# Mutations at a minibinder's interface with 3-hydroxylacyl-ACP dehydratase

This site on 3-hydroxylacyl-ACP dehydratase from Pseudomonadota posed a mixed chemical problem: covering hydrophobic side chains without stranding nearby charges and backbone groups away from water. All structures and outcomes here were computed, and none was measured.

Target sequence: MALNRDAIAALIPHEGTMCLLSEVERYDDRSIVCRATSHRLRSNPLRIEDRLPALAGIEYAAQALAAHCALVDAGAASGRRRGLLAGARNVTLNVDRLDDVAGPLTVRVERLVADAPRLLYGFVINDGARELLSGRVAVVLSGHDER

Starting 89-residue binder: MKKKKTVDEIVKEGFEALKKAREKYIKGLSDEDYVDKVEKNPLKNFPKLVKKIKKVLKILFKQNNKYISDKALDRFAEIMAASTWPGFK

In silico complex, binder last:
């Protein structure tokens, strides 16, 4: 079952234009595939002088990770809890910028290690034809947040 | 005389410079110092690193006559700190 942007916004703490993902295409207990079109929007808050640097893709991966955690963790506090993005490793940038990529972004993240309070995910972002960037991201979950 | 850098160059070069700084810092630590100073209390020390990176980025963008919003500055500083934070291998 695909989830739209409104459903994603309910799962993660990012609001307004900071919710960068458009759709959850599919997920299972280990991975999630999301779609995004916000890279084409001039209102994207990560644009710097109307350009979206490729490094912004790590934020897309972090949001996909947050959505995956909210969907597969059975806690009532999911979607309100904020994780600290404390690691980015093995990052390969195959483009300089994302704002000129014509098609939707496909953001795939896969849970590699869950060693509470730490989560490690691999990510790949492509435009359907080529890989734009890839790497690993790590999140440290702080205590629960009831808001 | 010197050519101004583009937004993409500032971000990419900053990211690569911070990766080099991380490698040098880790090489200088004993195993005990690594555990005590890096693996313990990441929530306490990570924000301090982010604050330092924000100051450097602000200077770099100003030197190149580029405007960066506070939200973008915060997020890119956090992403770059994550790439340099020595608490993850």
């Amino acid at each position: 079952m695909a989830l739209n942007r409104d459903a994603i916004a309910a799962l993660i703490p990012h609001e307004g234009t900071m919710c960068l993902l458009s759709e959850v295409e599919r997920y299972d207990d280990r991975s999630i595939v999301c779609r995004a079109t916000s890279h084409r929007l001039r209102s994207n808050p990560l644009r710097i002088e109307d350009r979206l640097p490729a490094l912004a893709g790590i934020e897309y991966a972090a949001q996909a990770l947050a959505a995956h955690c909210a969907l597969v963790d059975a806690g009532a506090a999911s979607g309100r809890r904020r994780g600290l993005l404390a690691g980015a490793r093995n990052v390969t940038l195959n483009v300089d910028r994302l704002d000129d990529v014509a098609g939707p972004l496909t953001v795939r993240v896969e849970r590699l290690v869950a060693d509470a309070p730490r989560l490690l995910y691999g990510f790949v972002i492509n435009d359907g034809a080529r890989e734009l960037l890839s790497g690993r991201v790590a999140v440290v979950l702080s205590g629960h947040d009831e808001r | 005389m010197k050519k101004k850098k583009t937004v993409d160059e500032i971000v990419k070069e900053g990211f690569e410079a911070l990766k080099k700084a991380r490698e040098k810092y880790i090489k200088g630590l004993s195993d005990e110092d690594y555990v005590d100073k890096v693996e313990k209390n990441p929530l306490k020390n990570f924000p301090k690193l982010v604050k330092k990176i924000k100051k450097v980025l602000k200077i770099l963008f100003k030197q190149n006559n580029k405007y960066i919003s506070d939200k973008a500055l915060d997020r890119f500083a956090e992403i770059m700190a994550a790439s340099t934070w020595p608490g993850f291998k």

Each variant was made from the incumbent, the best design so far. Mutated positions belong to the binder, and the residues they contact belong to the target.

## D8E+Y67K

Asp8 in helix 1 formed a salt bridge with target Arg51, and loop residue Tyr67 hydrogen-bonded through its backbone to Glu49. Introducing D8E+Y67K raised predicted affinity, making this variant the incumbent. Both interactions persisted, so the contacts did not explain the gain.

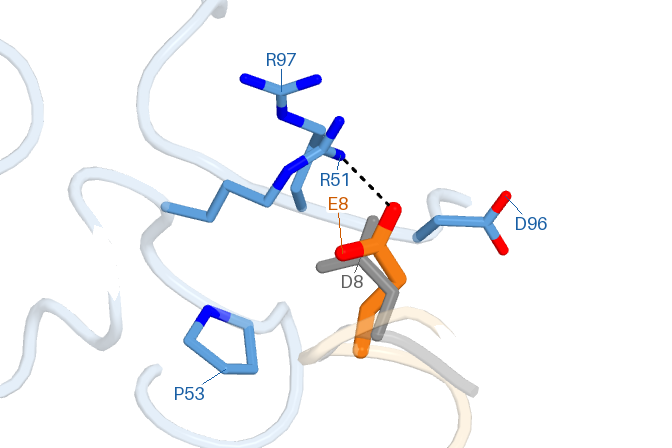
D8E (old side chain gray, new orange) with target Arg51 and Asp96 (blue). Only one of the repeated predictions is pictured each time, with dashes for its possible hydrogen bonds; only those that persist from model to model count as bonds in the text.

## E8D+F15T+K67R+F76L

Glu8 and Lys67 held those polar contacts, while Phe15 (helix 1) and Phe76 (helix 3) covered the hydrophobic patch around target Leu55. The modelled variant bound less favorably than the incumbent. The polar links survived, but Thr15 and Leu76 only grazed the patch, suggesting they were too small.

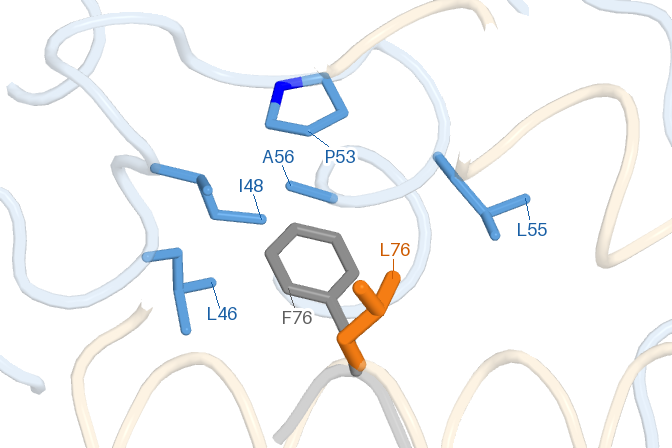
F76L with target Leu46, Ile48 and Leu55.

## S69Y+K71A+W85F

Lys71 in helix 3 rested against target Met18 and Pro45; loop residues Ser69 and Trp85 made marginal contacts. For binding, these mutations presumably made the design far inferior to the incumbent. No reliable pose emerged, leaving the cause unresolved.

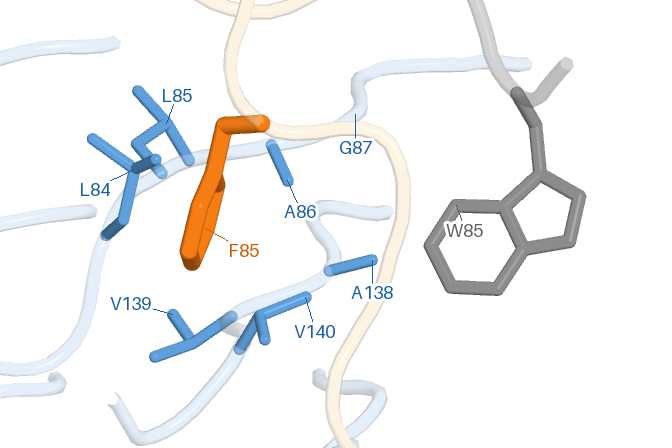
W85F, laid onto the earlier pose, with target Gly87 and Ala138.

## E8D+L43E+S83A

Glu8 paired with target Arg51, Leu43 in helix 2 contacted Leu84 and Val140, and Ser83 brushed Ala88. The mutations left predicted affinity about unchanged. Glu43 lost the packing, perhaps offset by new interactions, including a salt bridge from binder Lys12 to Asp96.

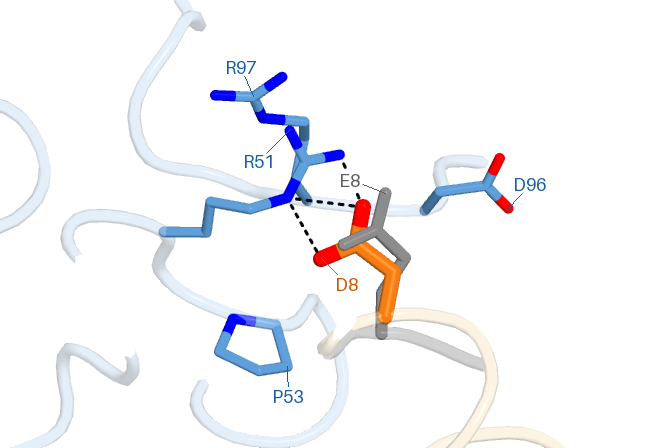
E8D with target Arg51 and Asp96.

## R75H+T84W

Arg75 in helix 3 lay against target Met18 and Leu46, while Thr84 had no stable partner. The modelled variant bound about as favorably as the incumbent. His75 kept both contacts and Trp84 gained none, which probably explained the tolerance.

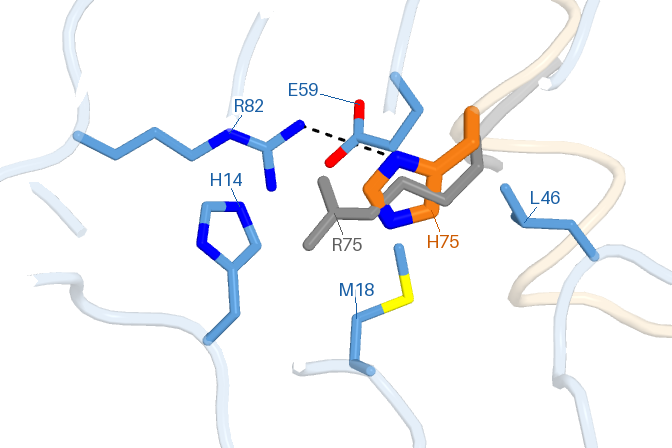
R75H with target Met18, Leu46 and Glu59.

## L43I+S83F

Leu43 touched target Leu84 and Val140, and Ser83 in helix 3 skimmed Ala88. The pair presumably made binding inferior to the incumbent's. Ile43 kept its partners and Phe83 added hydrophobic contacts, but binder Ala82 lost Ala86, so the ring may have displaced its neighbor.

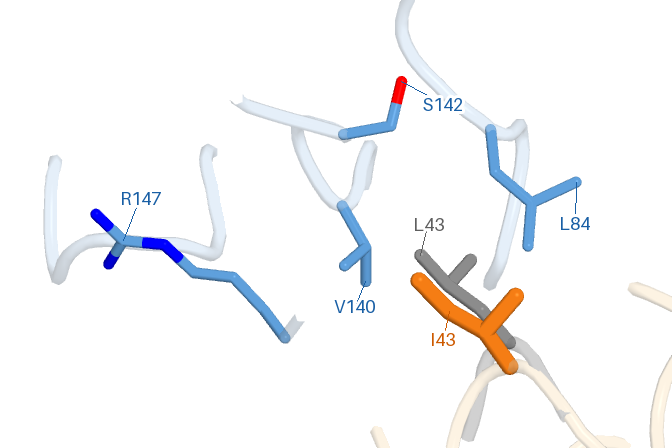
L43I with target Leu84 and Val140.

## Y34W+P42A+I79M

Tyr34 and Pro42 in helix 2 lacked stable contacts; Ile79 in helix 3 touched target Leu55 and Ile58. Introducing the mutations raised predicted affinity, and all three were carried forward. Trp34 covered Gly87, Ala88, Arg89, Leu120 and Ala138, Met79 additionally reached Ala56 and Glu59, and Ala42 made light contacts. Broader coverage by the large indole and flexible methionine probably helped, although no mutation was isolated.

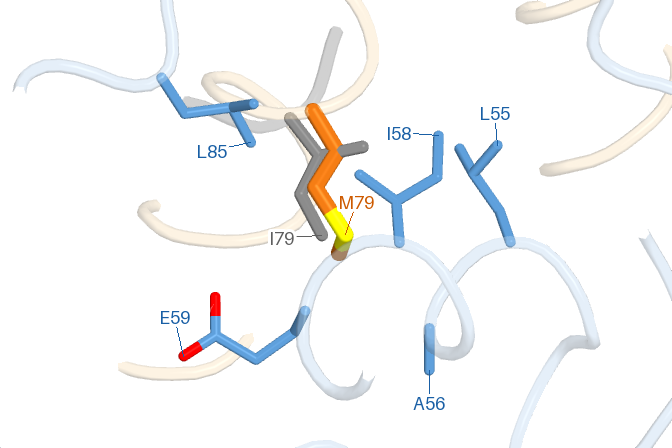
I79M with target Leu55, Ala56, Ile58 and Glu59.

## R22K+F61Y+K71L+M80S

Arg22 in helix 1 hydrogen-bonded to the backbone of target Ala88. Phe61 touched Ile48, Lys71 touched Met18 and Pro45, and Met80 touched Leu55. The modelled variant bound far less favorably than the incumbent. Tyr61 kept its contact, but Lys22 disengaged, Leu71 lost Met18 and Ser80 scarcely reached Leu55, losses that likely accumulated.

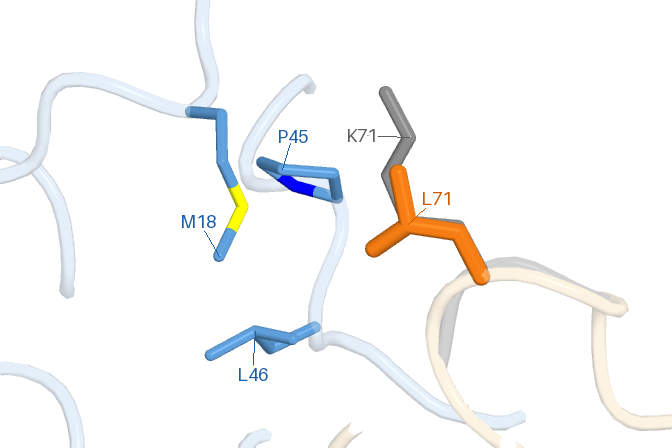
K71L with target Met18 and Pro45.

## V35L+F61M

In helix 2, Val35 contacted target Arg118 and Leu120, and Phe61 contacted Ile48. These mutations presumably made binding far inferior to the incumbent's. The binder could not be placed with confidence, so contacts offered no explanation.

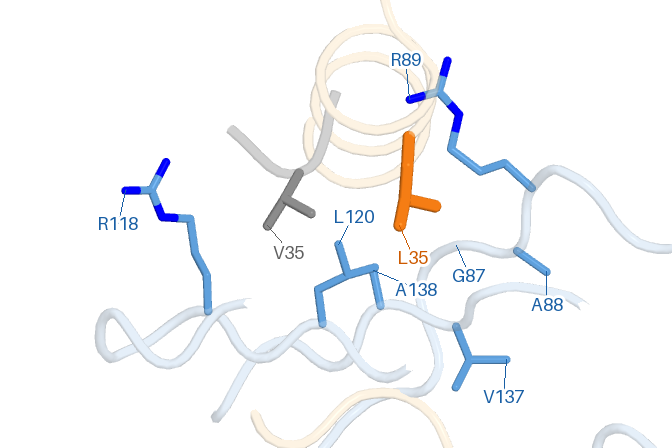
V35L, laid onto the earlier pose, with target Arg118 and Leu120.

## R22S+E23D+E32K+V35L

Arg22 engaged target Ala88 and Arg89, Val35 met Arg118 and Leu120, and neither glutamate had a lasting partner. Introducing these mutations raised predicted affinity, producing a new incumbent. Ser22 and Asp23 made no stable contact, and Lys32 sat near the like-charged Arg118. However, the longer Leu35 added Val113, and the backbone of binder Ile26 hydrogen-bonded to Arg89, plausibly outweighing those costs. The preceding variant's decline therefore pointed toward F61M or that particular pairing.

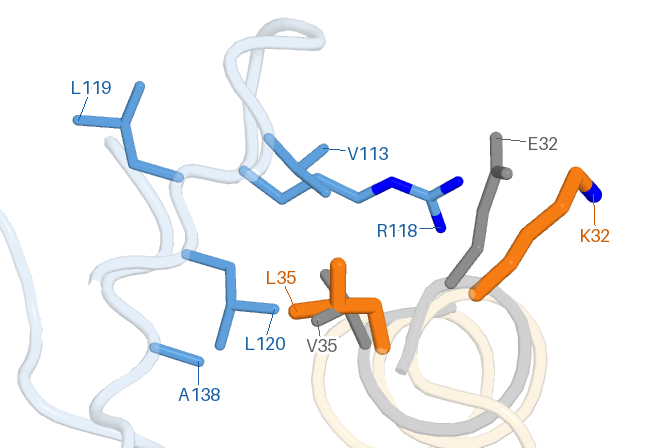
V35L and E32K with target Val113, Arg118 and Leu120.

## L35H+K71N

Leu35 lay against target Val113, Arg118 and Leu120, and Lys71 against Met18. The modelled variant bound less favorably than the incumbent. His35 gained Ala138 and a hydrogen bond to the Leu119 backbone but lost Val113, while Asn71 made only glancing contacts. These polar replacements apparently packed less well.

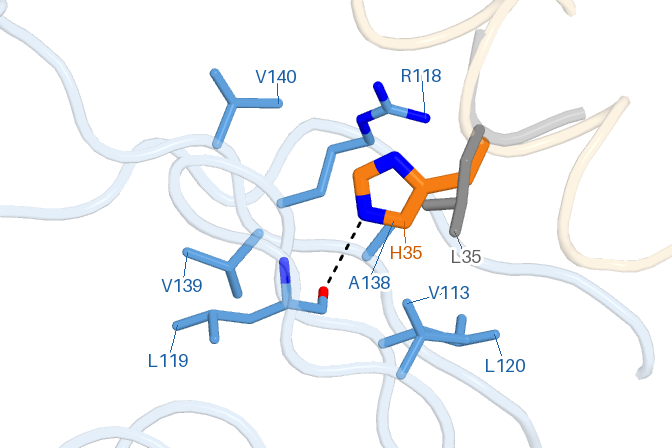
L35H with target Val113, Leu119 and Leu120.

## V7E+K12R+D31L+M79Y

Val7 packed around target Ile48, Lys12 paired with Asp96, Asp31 bridged Arg89 and Arg136, and Met79 covered the helix carrying Leu55. The mutations presumably left binding on par with the incumbent's. Arg12 added hydrogen bonds to the target backbone, and Tyr79 added one to Glu59. These gains may have been cancelled as Leu31 gave up both salt bridges and Glu7 approached the like-charged Glu49.

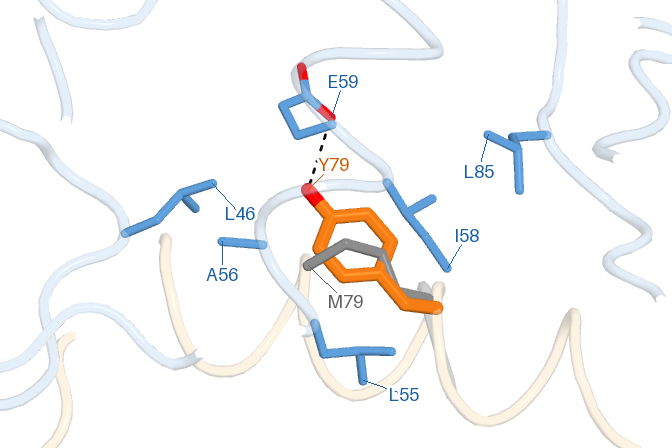
M79Y with target Leu55, Ile58 and Glu59.

## E39D+N65S+A82T

Glu39 in helix 2 paired with target Arg118, and Asn65 brushed Glu49. Ala82 in helix 3 lay against Leu85, Ala86 and Gly87, sharing a backbone hydrogen bond with Ala88. Introducing the mutations lowered predicted affinity. Ser65 changed little, but Asp39 lost the salt bridge and Thr82 shifted its packing from Ala86 to Ala88. Shorter reach at 39 or branching at 82 may have been responsible.

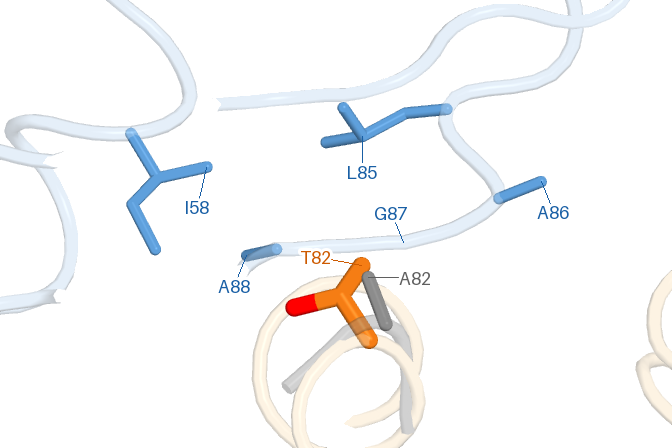
A82T with target Leu85, Ala86, Gly87 and Ala88.

## W34E+E39A+S83A

Trp34 covered the target's strands, Glu39 paired with Arg118, and Ser83 grazed Ile58 and Ala88. The modelled variant bound less favorably than the incumbent. Glu34 only skimmed Arg89, Ala39 could not form the salt bridge, and two binder backbone bonds to Arg89 disappeared. Complementary charge seemed a poor substitute for aromatic surface.

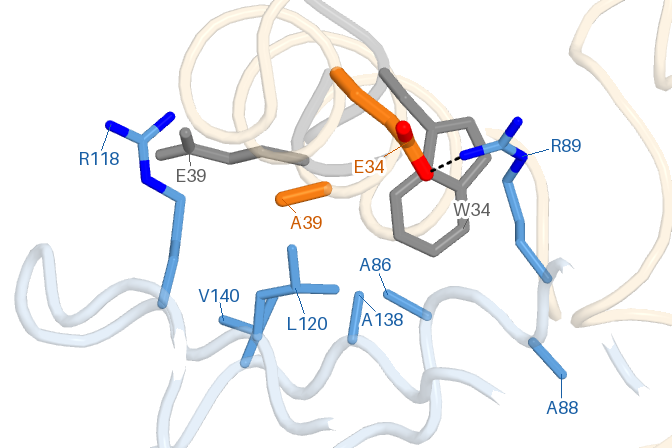
W34E and E39A with target Arg89, Arg118 and Leu120.

## F76Y+A82D

Phe76 sat among target Leu46, Ile48, Pro53, Leu55 and Ala56, and Ala82 lay against the strand around Gly87. The pair presumably made binding inferior to the incumbent's. Tyr76 kept its packing and hydrogen-bonded to the Leu46 backbone, whereas Asp82 lost close packing and its backbone bond. Charge against the strand was the likelier cause.

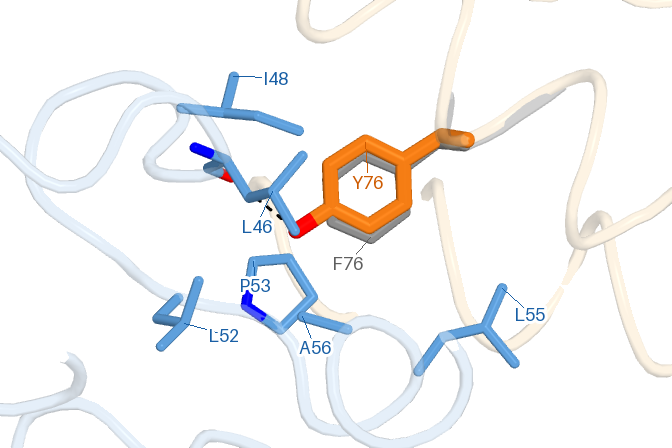
F76Y with target Leu46, Ile48, Pro53 and Leu55.

## K32A+A72M+F76L+A82D

Lys32 lay near target Arg118, Ala72 touched Leu46, Phe76 covered the hydrophobic patch, and Ala82 met the strand. Introducing these mutations sharply lowered predicted affinity. Ala32 removed a like-charge pairing and Met72 added Ile48, but Leu76 retained only Ile48. Asp82 kept its backbone bond yet packed only against Leu85. Eroding both regions together probably explained the large decline.

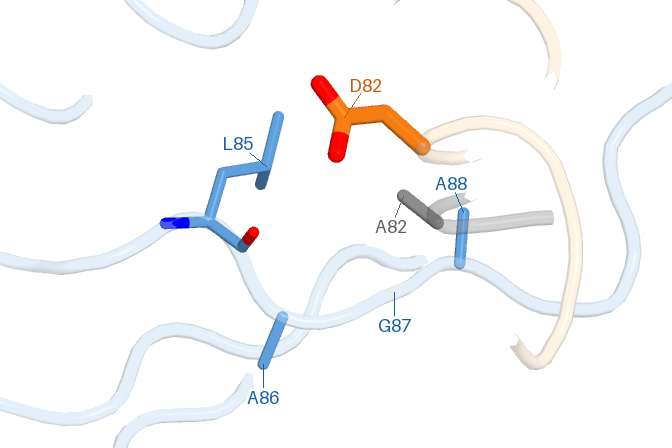
A82D with target Leu85, Ala86, Gly87 and Ala88.

## Final design and target preferences

The best design carried D8E+R22S+E23D+E32K+Y34W+V35L+P42A+Y67K+I79M. It had a confidently modelled interface and was predicted to bind far better than the start.

Final sequence: MKKKKTVEEIVKEGFEALKKASDKYIKGLSDKDWLDKVEKNALKNFPKLVKKIKKVLKILFKQNNKKISDKALDRFAEMMAASTWPGFK

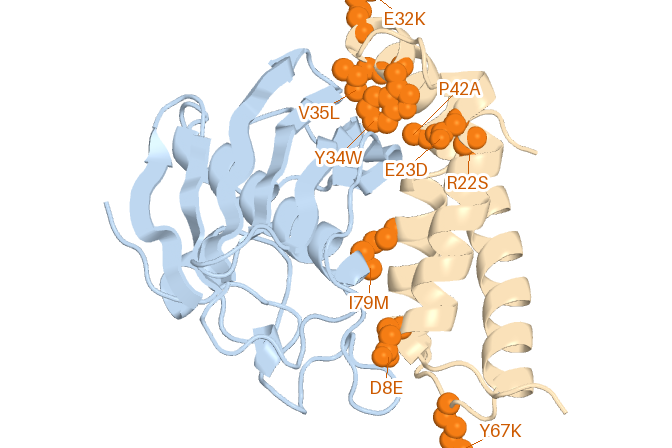
The final complex, with the target pale blue, the binder pale orange and side chains that differ from the start as orange spheres.

Because mutations came in groups, preferences at single positions remained inferences. The predictions favored aromatic residues at binder positions 15 and 76 over the patch around target Leu55, with methionine or possibly tyrosine at 79. On the target's strands, they favored a broad ring at 34, an aliphatic side chain at 35, and a small alanine at 82 that let the backbones meet.

Around this core, they favored acidic residues at binder positions 8, 31 and 39 facing target arginines, and a basic residue at 12 facing Asp96. They argued against shrinking the aromatic anchors, adding charge or bulk at 82, placing a ring at 83, and replacing binder Phe61 or Lys71.